The target is a toxin component of the PIN family, from a toxin-antitoxin system in Caldilineaceae; the sequence shown may be a single domain of the protein. Its binding site combines greasy helix surfaces, a loop carrying proline and phenylalanine, and several charged side chains.

Target sequence: MIVVLDTNVLVSALLSPFQAPARVLDLVLSGEIDAVIDDRIMAEYREVLARPKFDFDMRAVQDLLDYFEHAGVAVQATPLTIDLPDPDDCLFVEAAASAEAILVSGNLRHFPPENCHGIVVESPRAFLERWQMQNG

The starting binder, a nanobody: QVQLVETGGGLVQPGGSLRLSCTASGFTISIYHITWYRQAPGKQRELVAVINALTDITNYTDSVRGRFTISRDNTKNMVYLQMNSLKPEDTAVYYCNVLNTSSWGQGTQVTVSS

Folding the sequences together gives this model.
């Protein structure tokens, strides 16, 4: 299975190890599922993970970004005509469409289905239920 | 090969101390949530401590809070459990693992006895 991780899912996974976002990230880091990257996604991850409020170890942040660069599924996303509540979320939909990936997001209201070009958008919990049903 | 190996267990008197080590090979521990679990004979494996990926944020089960300290050294790719004020009820096999994995190592035996 191939996913795009909304940045808030990534941050939640790192801050809350016993919640569904962390379990999705664990599947990526074990190689059970693949995470999509492109230059815009990586730039957003770097910017958000560096915010002082999270107090992340910057060397470990670089180790995580290096993992995504090495193990991630790189795409060159085609621009789409997308009308989302937050225009800054369009990059995730474009990457998911290019890779035929599932977009995993904790805030589904940001991704109205009629505006997402037929990609699947799921919460971390709903994605885990799908993955478990397919992988037993 | 991806592996976690526990060492440092032993026999200790009540009130004593031990330091357990968890050595990772084949992957970088800084980006994973790393846990210590323990299992006493006839009991289910229970979570003892966790250290979060990317941070020094830690959490403990109530029975060890204030007595045990989880820490890591990313340059050595190692995680530690410092156990102080040990009690007979701490007797168990201790395991370190990546959170949410189903693969377990051999563990290291800790026995607290007079």
């Amino acid at each position: 299975m191939i996913v795009v991780l909304d940045t808030n899912v990534l941050v939640s996974a790192l801050l809350s190890p016993f919640q569904a976002p962390a379990r999705v990230l664990d599947l990526v880091l074990s190689g059970e599922i693949d995470a999509v990257i492109d230059d815009r996604i990586m730039a957003e991850y770097r910017e958000v993970l560096a915010r002082p409020k999270f107090d992340f170890d910057m060397r470990a942040v670089q180790d995580l970004l290096d993992y995504f660069e090495h193990a991630g599924v790189a795409v060159q996303a085609t621009p789409l005509t997308i009308d989302l509540p937050d225009p800054d979320d369009c990059l995730f939909v474009e990457a998911a469409a290019s890779a035929e990936a599932i977009l995993v997001s904790g805030n589904l209201r940001h991704f109205p289905p009629e505006n997402c070009h037929g990609i699947v958008v799921e919460s971390p919990r709903a994605f885990l239920e799908r993955w478990q049903m397919q992988n037993g | 090969q991806v592996q976690l190996v526990e060492t440092g267990g032993g026999l200790v008197q009540p009130g004593g101390s031990l330091r357990l080590s968890c050595t990772a090979s084949g992957f970088t521990i800084s980006i994973y949530h790393i846990t210590w679990y323990r299992q006493a004979p006839g009991k289910q494996r229970e979570l003892v401590a966790v250290i979060n990926a990317l941070t020094d944020i830690t959490n403990y089960t109530d029975s060890v809070r204030g007595r045990f300290t989880i820490s890591r050294d990313n340059t050595k790719n190692m995680v530690y459990l410092q156990m102080n004020s040990l009690k007979p009820e701490d007797t168990a096999v201790y395991y370190c693992n990546v959170l949410n994995t189903s693969s377990w190592g051999q563990g290291t035996q800790v026995t607290v006895s007079s």

Nothing here has been measured: every structure and outcome comes from computational prediction. Residues are numbered sequentially along each chain, without an antibody numbering scheme. Each round alters the working design, the best one so far, and is compared with it. The nanobody meets the target mostly through its three binding loops, CDR1, CDR2 and CDR3.

What happens with valine in place of the binder's Thr55 and tyrosine in place of its Asn100? Thr55, in CDR2, rests against the target's Phe56, and Asn100, in CDR3, hydrogen-bonds to the target's Asp26. The pair comes out ahead in the prediction and enters the working design. Val55 keeps the phenylalanine contact. Tyr100 lies against the target's Ala22, Arg23 and Asp26 and hydrogen-bonds to the backbone of Pro17, while the binder's Asn52 gains a bond to the backbone of target Leu14. The broad ring probably helps by covering more surface, though neither swap is tested alone.

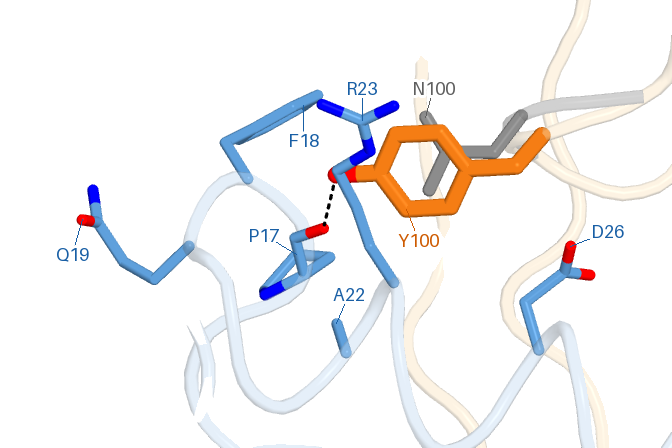
Tyrosine (orange, new) in place of binder Asn100 (gray, old), with target residues in blue, including Pro17, Ala22, Arg23 and Asp26. In every panel, a dashed line is a polar contact in that particular model; some don't hold up in repeat predictions, and the text doesn't count them.

How does the binder fare with arginine in place of Tyr32? This CDR1 tyrosine leans on the target's Leu29. The variant is predicted to bind more tightly, and the swap is kept. Arg32 still touches Leu29 and adds a salt bridge to the target's Asp26; the binder's Val50 also picks up target Pro17. Arginine likely suits the spot because its hydrocarbon stem can lie along the leucine while its positive tip reaches the acid.

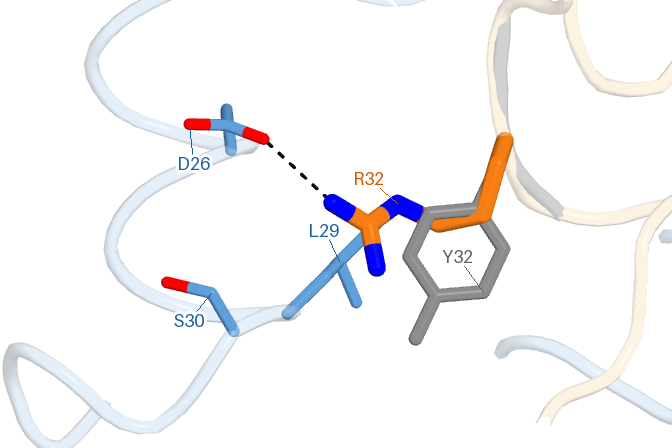
Arginine in place of binder Tyr32, beside the target's Asp26, Leu29 and Ser30.

What does leucine do in place of the binder's Asn52? The asparagine, in CDR2, hydrogen-bonds to the backbone of the target's Leu14 and Leu15 and touches Pro17. Leucine comes out behind in the prediction, so asparagine stays. Leu52 sits against Leu15 and Pro17, but the hydrogen bonds are gone, as is the contact between binder Val50 and Pro17. The neighbors have greasy side chains, yet they present polar backbone here, which a leucine probably covers without satisfying.

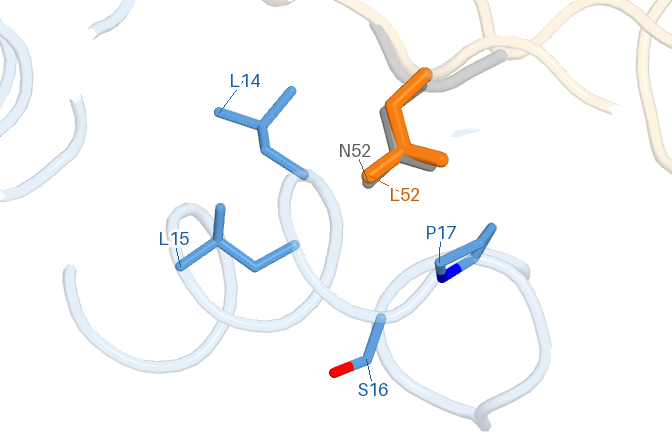
Leucine in place of binder Asn52, with the target's Leu14, Leu15, Ser16 and Pro17.

Does valine in place of the binder's Ile29 make a difference? This CDR1 residue has no lasting contact with the target. The prediction is about level, and the working design is unchanged. Valine makes no regular contact either, so trimming a carbon here seems to matter little. Binder Val50 again loses target Pro17, which suggests that this contact is dispensable.

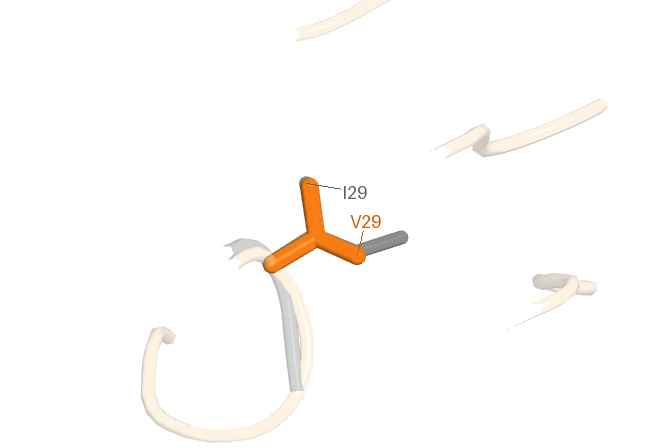
Valine in place of binder Ile29, with no target residue near enough to be drawn.

What about leucine in place of the binder's Asn52 together with asparagine in place of its Asp56? Asn52 bonds to the target's backbone at Leu14 and Leu15, while Asp56, also in CDR2, has no regular partner. Predicted binding is weaker, and both swaps are dropped. Leu52 makes the same greasy contacts as before, and Asn56 finds no partner. The leucine is the likely cause, since it does similar harm alone.

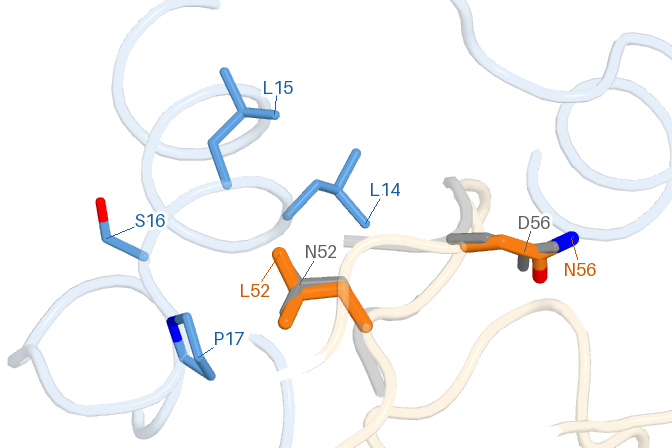
Leucine in place of binder Asn52 and asparagine in place of Asp56, with target residues Leu14 through Pro17.

What follows from leucine in place of the binder's His33? This CDR1 histidine hydrogen-bonds to the backbone of the target's Ala13 and nestles against Leu14 and Pro17. The variant falls far behind in the prediction and is discarded. No reliable bound arrangement emerges, so there are no new contacts to read. Histidine offers a flat ring and a hydrogen-bonding nitrogen together, and leucine presumably fails because it supplies neither.

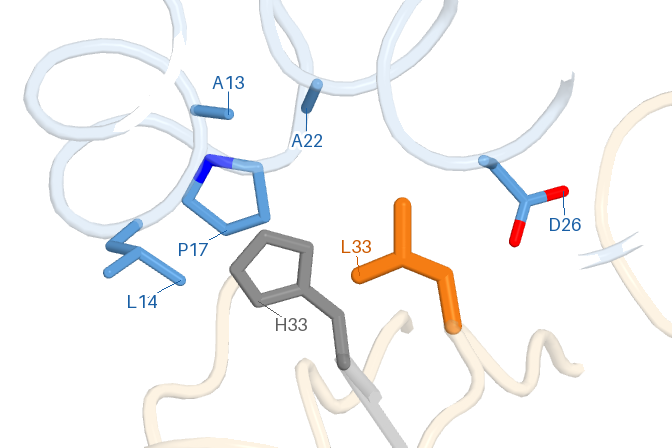
Leucine in place of binder His33, near the target's Ala13, Leu14 and Pro17.

How does arginine behave in place of the binder's Leu54? This CDR2 leucine sits among the target's Leu14, Phe56, Ala60, Val61 and Leu64, and its backbone hydrogen-bonds to that of Asp57. The variant is predicted to bind far more weakly, so leucine remains. The complex can no longer be modelled with confidence. A hydrophobic pocket like this probably cannot accommodate a long, charged side chain, which would have to give up water with little in return.

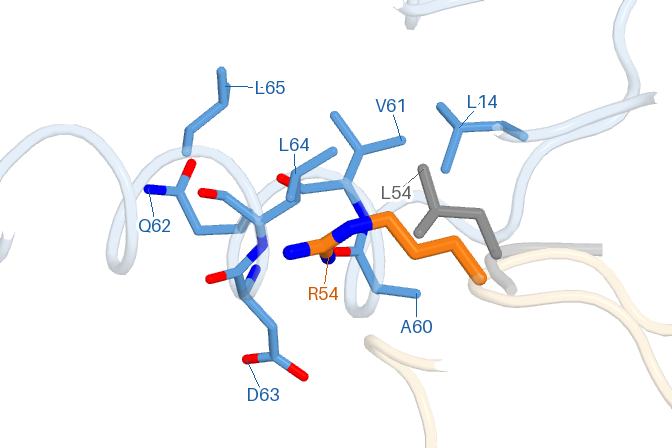
Arginine in place of binder Leu54, laid onto the earlier design's pose, with the target's Leu14, Ala60, Val61 and Leu64.

What comes of methionine in place of the binder's Val50, with glutamates in place of Ala53 and Tyr100? In CDR2, Val50 touches the target's Pro17 and Phe18, and Ala53 grazes Leu14; Tyr100 spans Pro17, Ala22, Arg23 and Asp26. The trio comes out far behind in the prediction and is set aside. Its position on the target is uncertain. Glu100 could repel the target's Asp26, Glu53 could bring charge near a greasy patch, and Met50 could crowd its neighbors, but these possibilities cannot be separated.

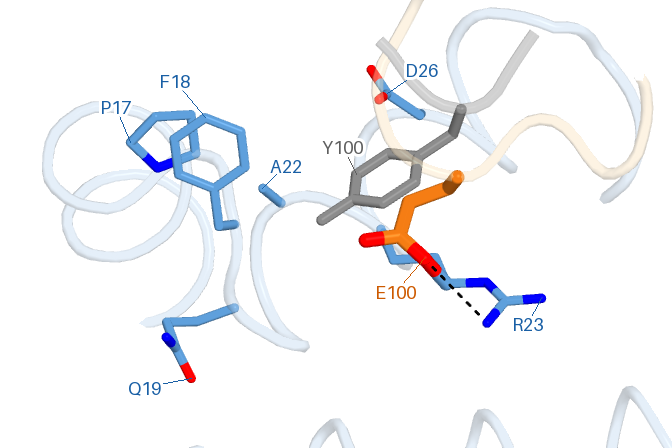
Glutamate in place of binder Tyr100, with the target's Pro17, Ala22, Arg23 and Asp26.

And glutamine in place of the binder's Ile57? This CDR2 isoleucine only brushes the target's Leu15. The prediction puts the variant behind, and isoleucine is retained. Gln57 brushes the same leucine, but binder Asn52 loses its bond to the backbone of target Leu14. Isoleucine may help hold the loop in shape, though so small a change in contacts is an incomplete explanation.

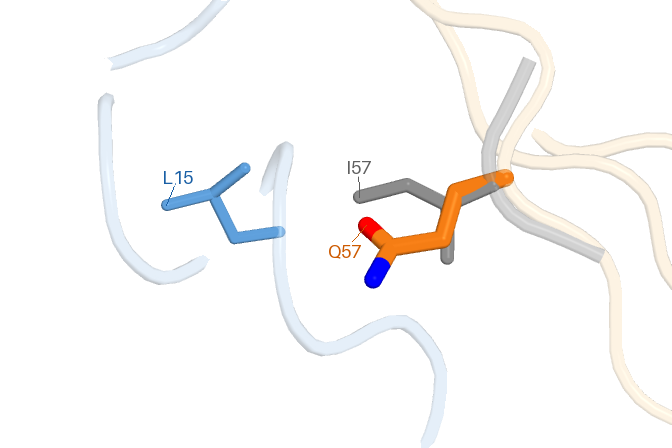
Glutamine in place of binder Ile57, beside the target's Leu15.

What if the binder has phenylalanine in place of Arg32, tyrosine in place of His33 and arginine in place of Leu54? The original residues supply, respectively, the salt bridge to target Asp26, the bond to the backbone of Ala13 and the filling of the hydrophobic pocket. Predicted binding drops sharply, and none of the swaps is kept. No dependable complex is found. Arg54 alone is enough to do this, so the round says little about the two aromatic rings.

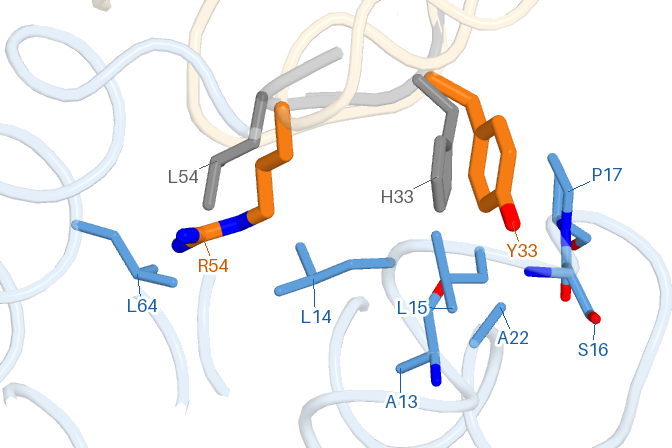
Arginine in place of binder Leu54 and tyrosine in place of His33, laid onto the earlier design's pose, with the target's Ala13, Leu14, Pro17 and Leu64.

Where does proline in place of the binder's Thr28 lead, when paired with leucine in place of Asn52? Thr28, in CDR1, touches the target's Asp63, and Asn52 holds the backbone at Leu14 and Leu15. This variant is predicted to bind more weakly and goes no further. Pro28 preserves the Asp63 contact, while Leu52 again trades hydrogen bonds for greasy contact. Every variant containing Leu52 has lost ground, which points to the leucine and leaves proline's own effect unknown.

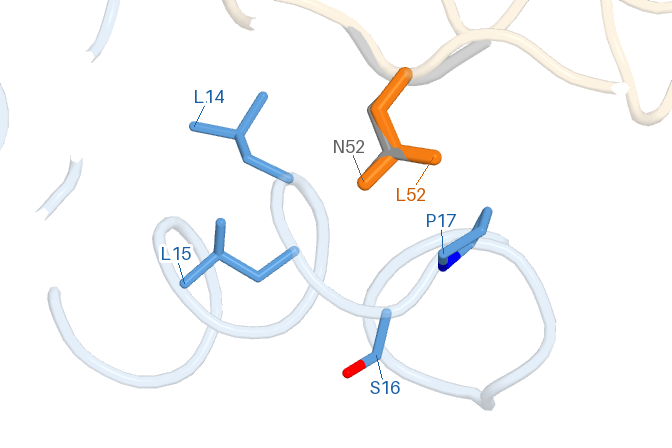
Leucine in place of binder Asn52, alongside the target's Leu14, Leu15 and Pro17.

What is the effect of methionine in place of the binder's Ile34 and serine in place of its Val55? Ile34, in CDR1, makes no consistent target contact; Val55 lies against the target's Phe56. The prediction hardly moves, so the working design stands. Neither new residue holds a contact, and binder Asn52 loses its bonds to the target's backbone. The Phe56 contact therefore looks optional. The result is also a caution: missing hydrogen bonds may not be the whole reason Leu52 does poorly, and its branched, greasy shape may simply fit badly.

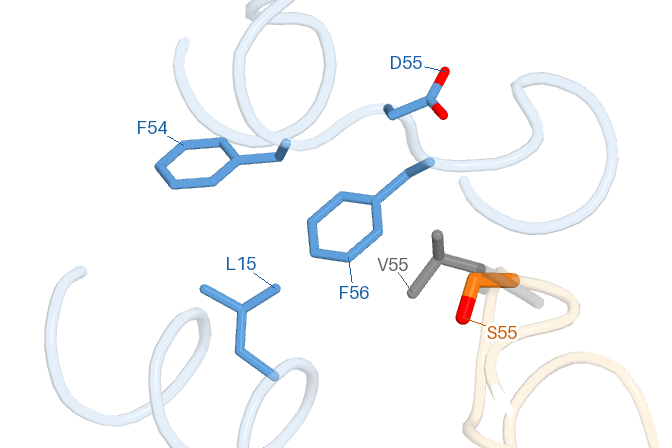
Serine in place of binder Val55, near the target's Leu15, Phe54, Asp55 and Phe56.

How about methionine in place of the binder's Ile34, glycine in place of Val55 and asparagine in place of Asp56? Of these, only Val55 regularly touches the target, at Phe56. The combination lands far behind in the prediction and is rejected. It yields no trustworthy placement. Met34 and Asn56 have each appeared without such a collapse, making glycine the main suspect, although it is not isolated. Since serine is tolerated here, the trouble may be added flexibility next to the binder's pocket-filling Leu54.

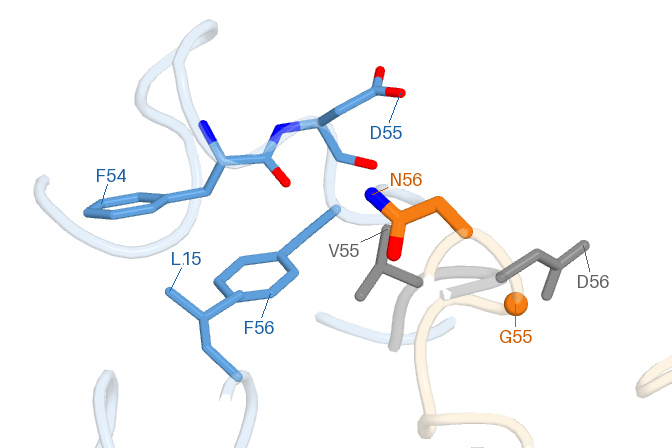
Glycine in place of binder Val55 and asparagine in place of Asp56, laid onto the earlier design's pose, with the target's Leu15 and Phe54 through Phe56.

What results from valine in place of the binder's Ile31 and arginine in place of its Tyr100? Ile31, in CDR1, meets the target's Asp63, Leu64 and Tyr67, while Tyr100 covers Ala22, Arg23 and Asp26 and bonds to Pro17. Much weaker binding is predicted, and the working design keeps both original residues. The shorter Val31 no longer reaches Tyr67. Arg100 retains the Pro17 bond and forms a salt bridge with Asp26, but loses Ala22 and brings its positive charge close to the target's Arg23. Repulsion and lost packing may both contribute, and the new salt bridge does not make up the difference.

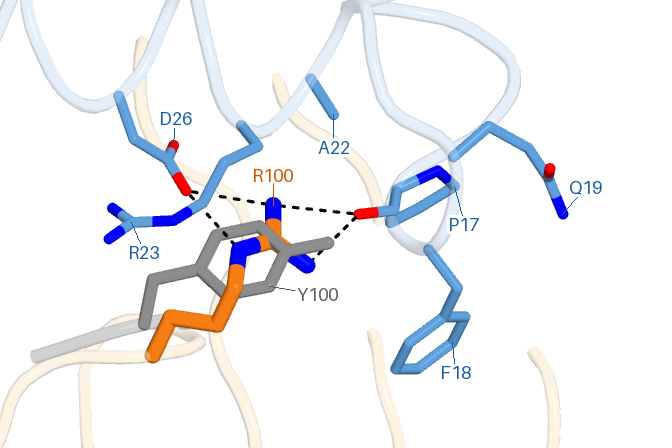
Arginine in place of binder Tyr100, with the target's Pro17, Ala22, Arg23 and Asp26.

What happens when the binder takes valine in place of Ile29, methionine in place of Ile34 and serine in place of Thr101? None of these positions, the first two in CDR1 and the third in CDR3, is in steady touch with the target. The variant comes out ahead in the prediction and becomes the working design. The new residues make no regular contacts either, and binder Val50 loses target Pro17, so the contacts do not explain the gain. A subtle change in how the loops sit is possible, but no single swap can be credited.

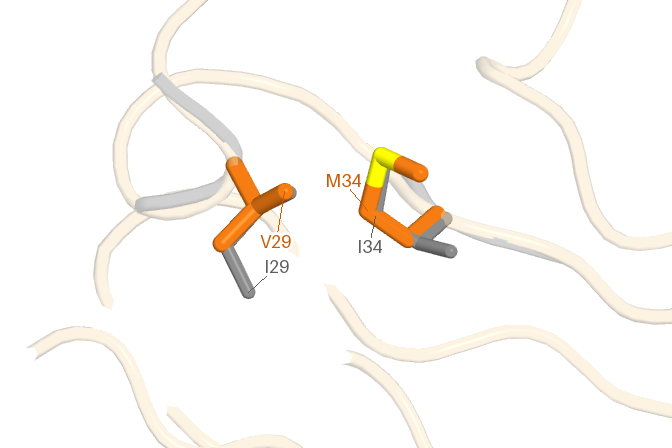
Valine in place of binder Ile29 and methionine in place of Ile34, with no target residue close enough to appear.

How does the binder respond to lysine in place of Leu54 and arginine in place of Leu99? Leu54 occupies the target's hydrophobic pocket, and Leu99, in CDR3, rests on its Pro17 and Phe18. The pair is predicted to bind far more weakly and is not adopted. No convincing complex forms in the model. Both swaps put charge against greasy surfaces; the lysine echoes the earlier arginine at position 54, but the share due to Arg99 is unknown.

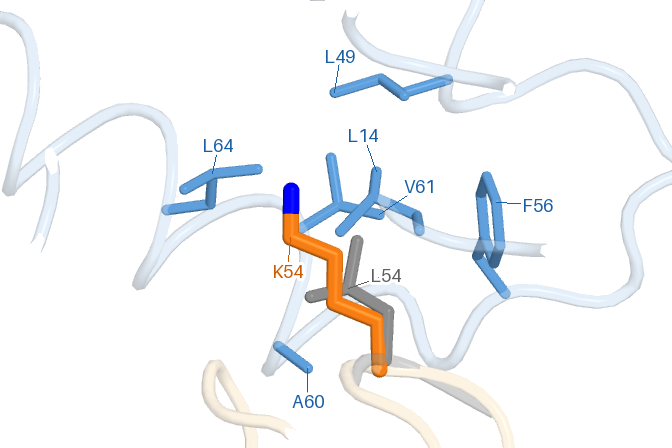
Lysine in place of binder Leu54, laid onto the earlier design's pose, among the target's Leu14, Phe56, Ala60, Val61 and Leu64.

The best design overall carries Val29, Arg32, Met34, Val55, Tyr100 and Ser101. It comes out far ahead of the starting nanobody in the prediction, and its interface is modelled with confidence.

Its sequence: QVQLVETGGGLVQPGGSLRLSCTASGFTVSIRHMTWYRQAPGKQRELVAVINALVDITNYTDSVRGRFTISRDNTKNMVYLQMNSLKPEDTAVYYCNVLYSSSWGQGTQVTVSS

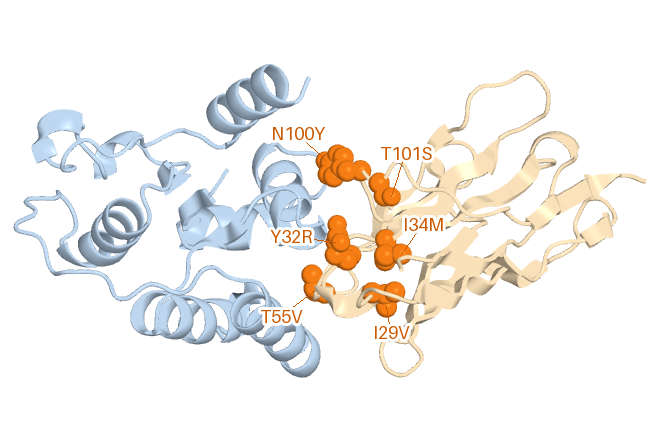
The whole final complex, with the target pale blue, the binder pale orange and the side chains that differ from the start as orange spheres.

For this target, the predictions favor a hydrophobic side chain, here leucine, at binder position 54, filling the pocket lined by the target's Leu14, Phe56, Val61 and Leu64. They favor histidine at binder position 33 and asparagine at 52, polar residues that meet the target's backbone from Ala13 to Leu15, and arginine at 32 to pair with the target's Asp26. With less certainty, because the swaps came in groups, they support tyrosine at binder position 100 across the target's Ala22 and Arg23, isoleucine at 31 reaching its Tyr67, and greasy residues at 50 and 99 against its Pro17 and Phe18 loop. Binder Ile57 is worth keeping despite its light contact.

The predictions argue against positive charge at binder position 54 and leucine at 33 or 52, and more tentatively against either charge at 100 and glycine at 55. They also suggest that conservative swaps at positions that do not touch the target are worth trying.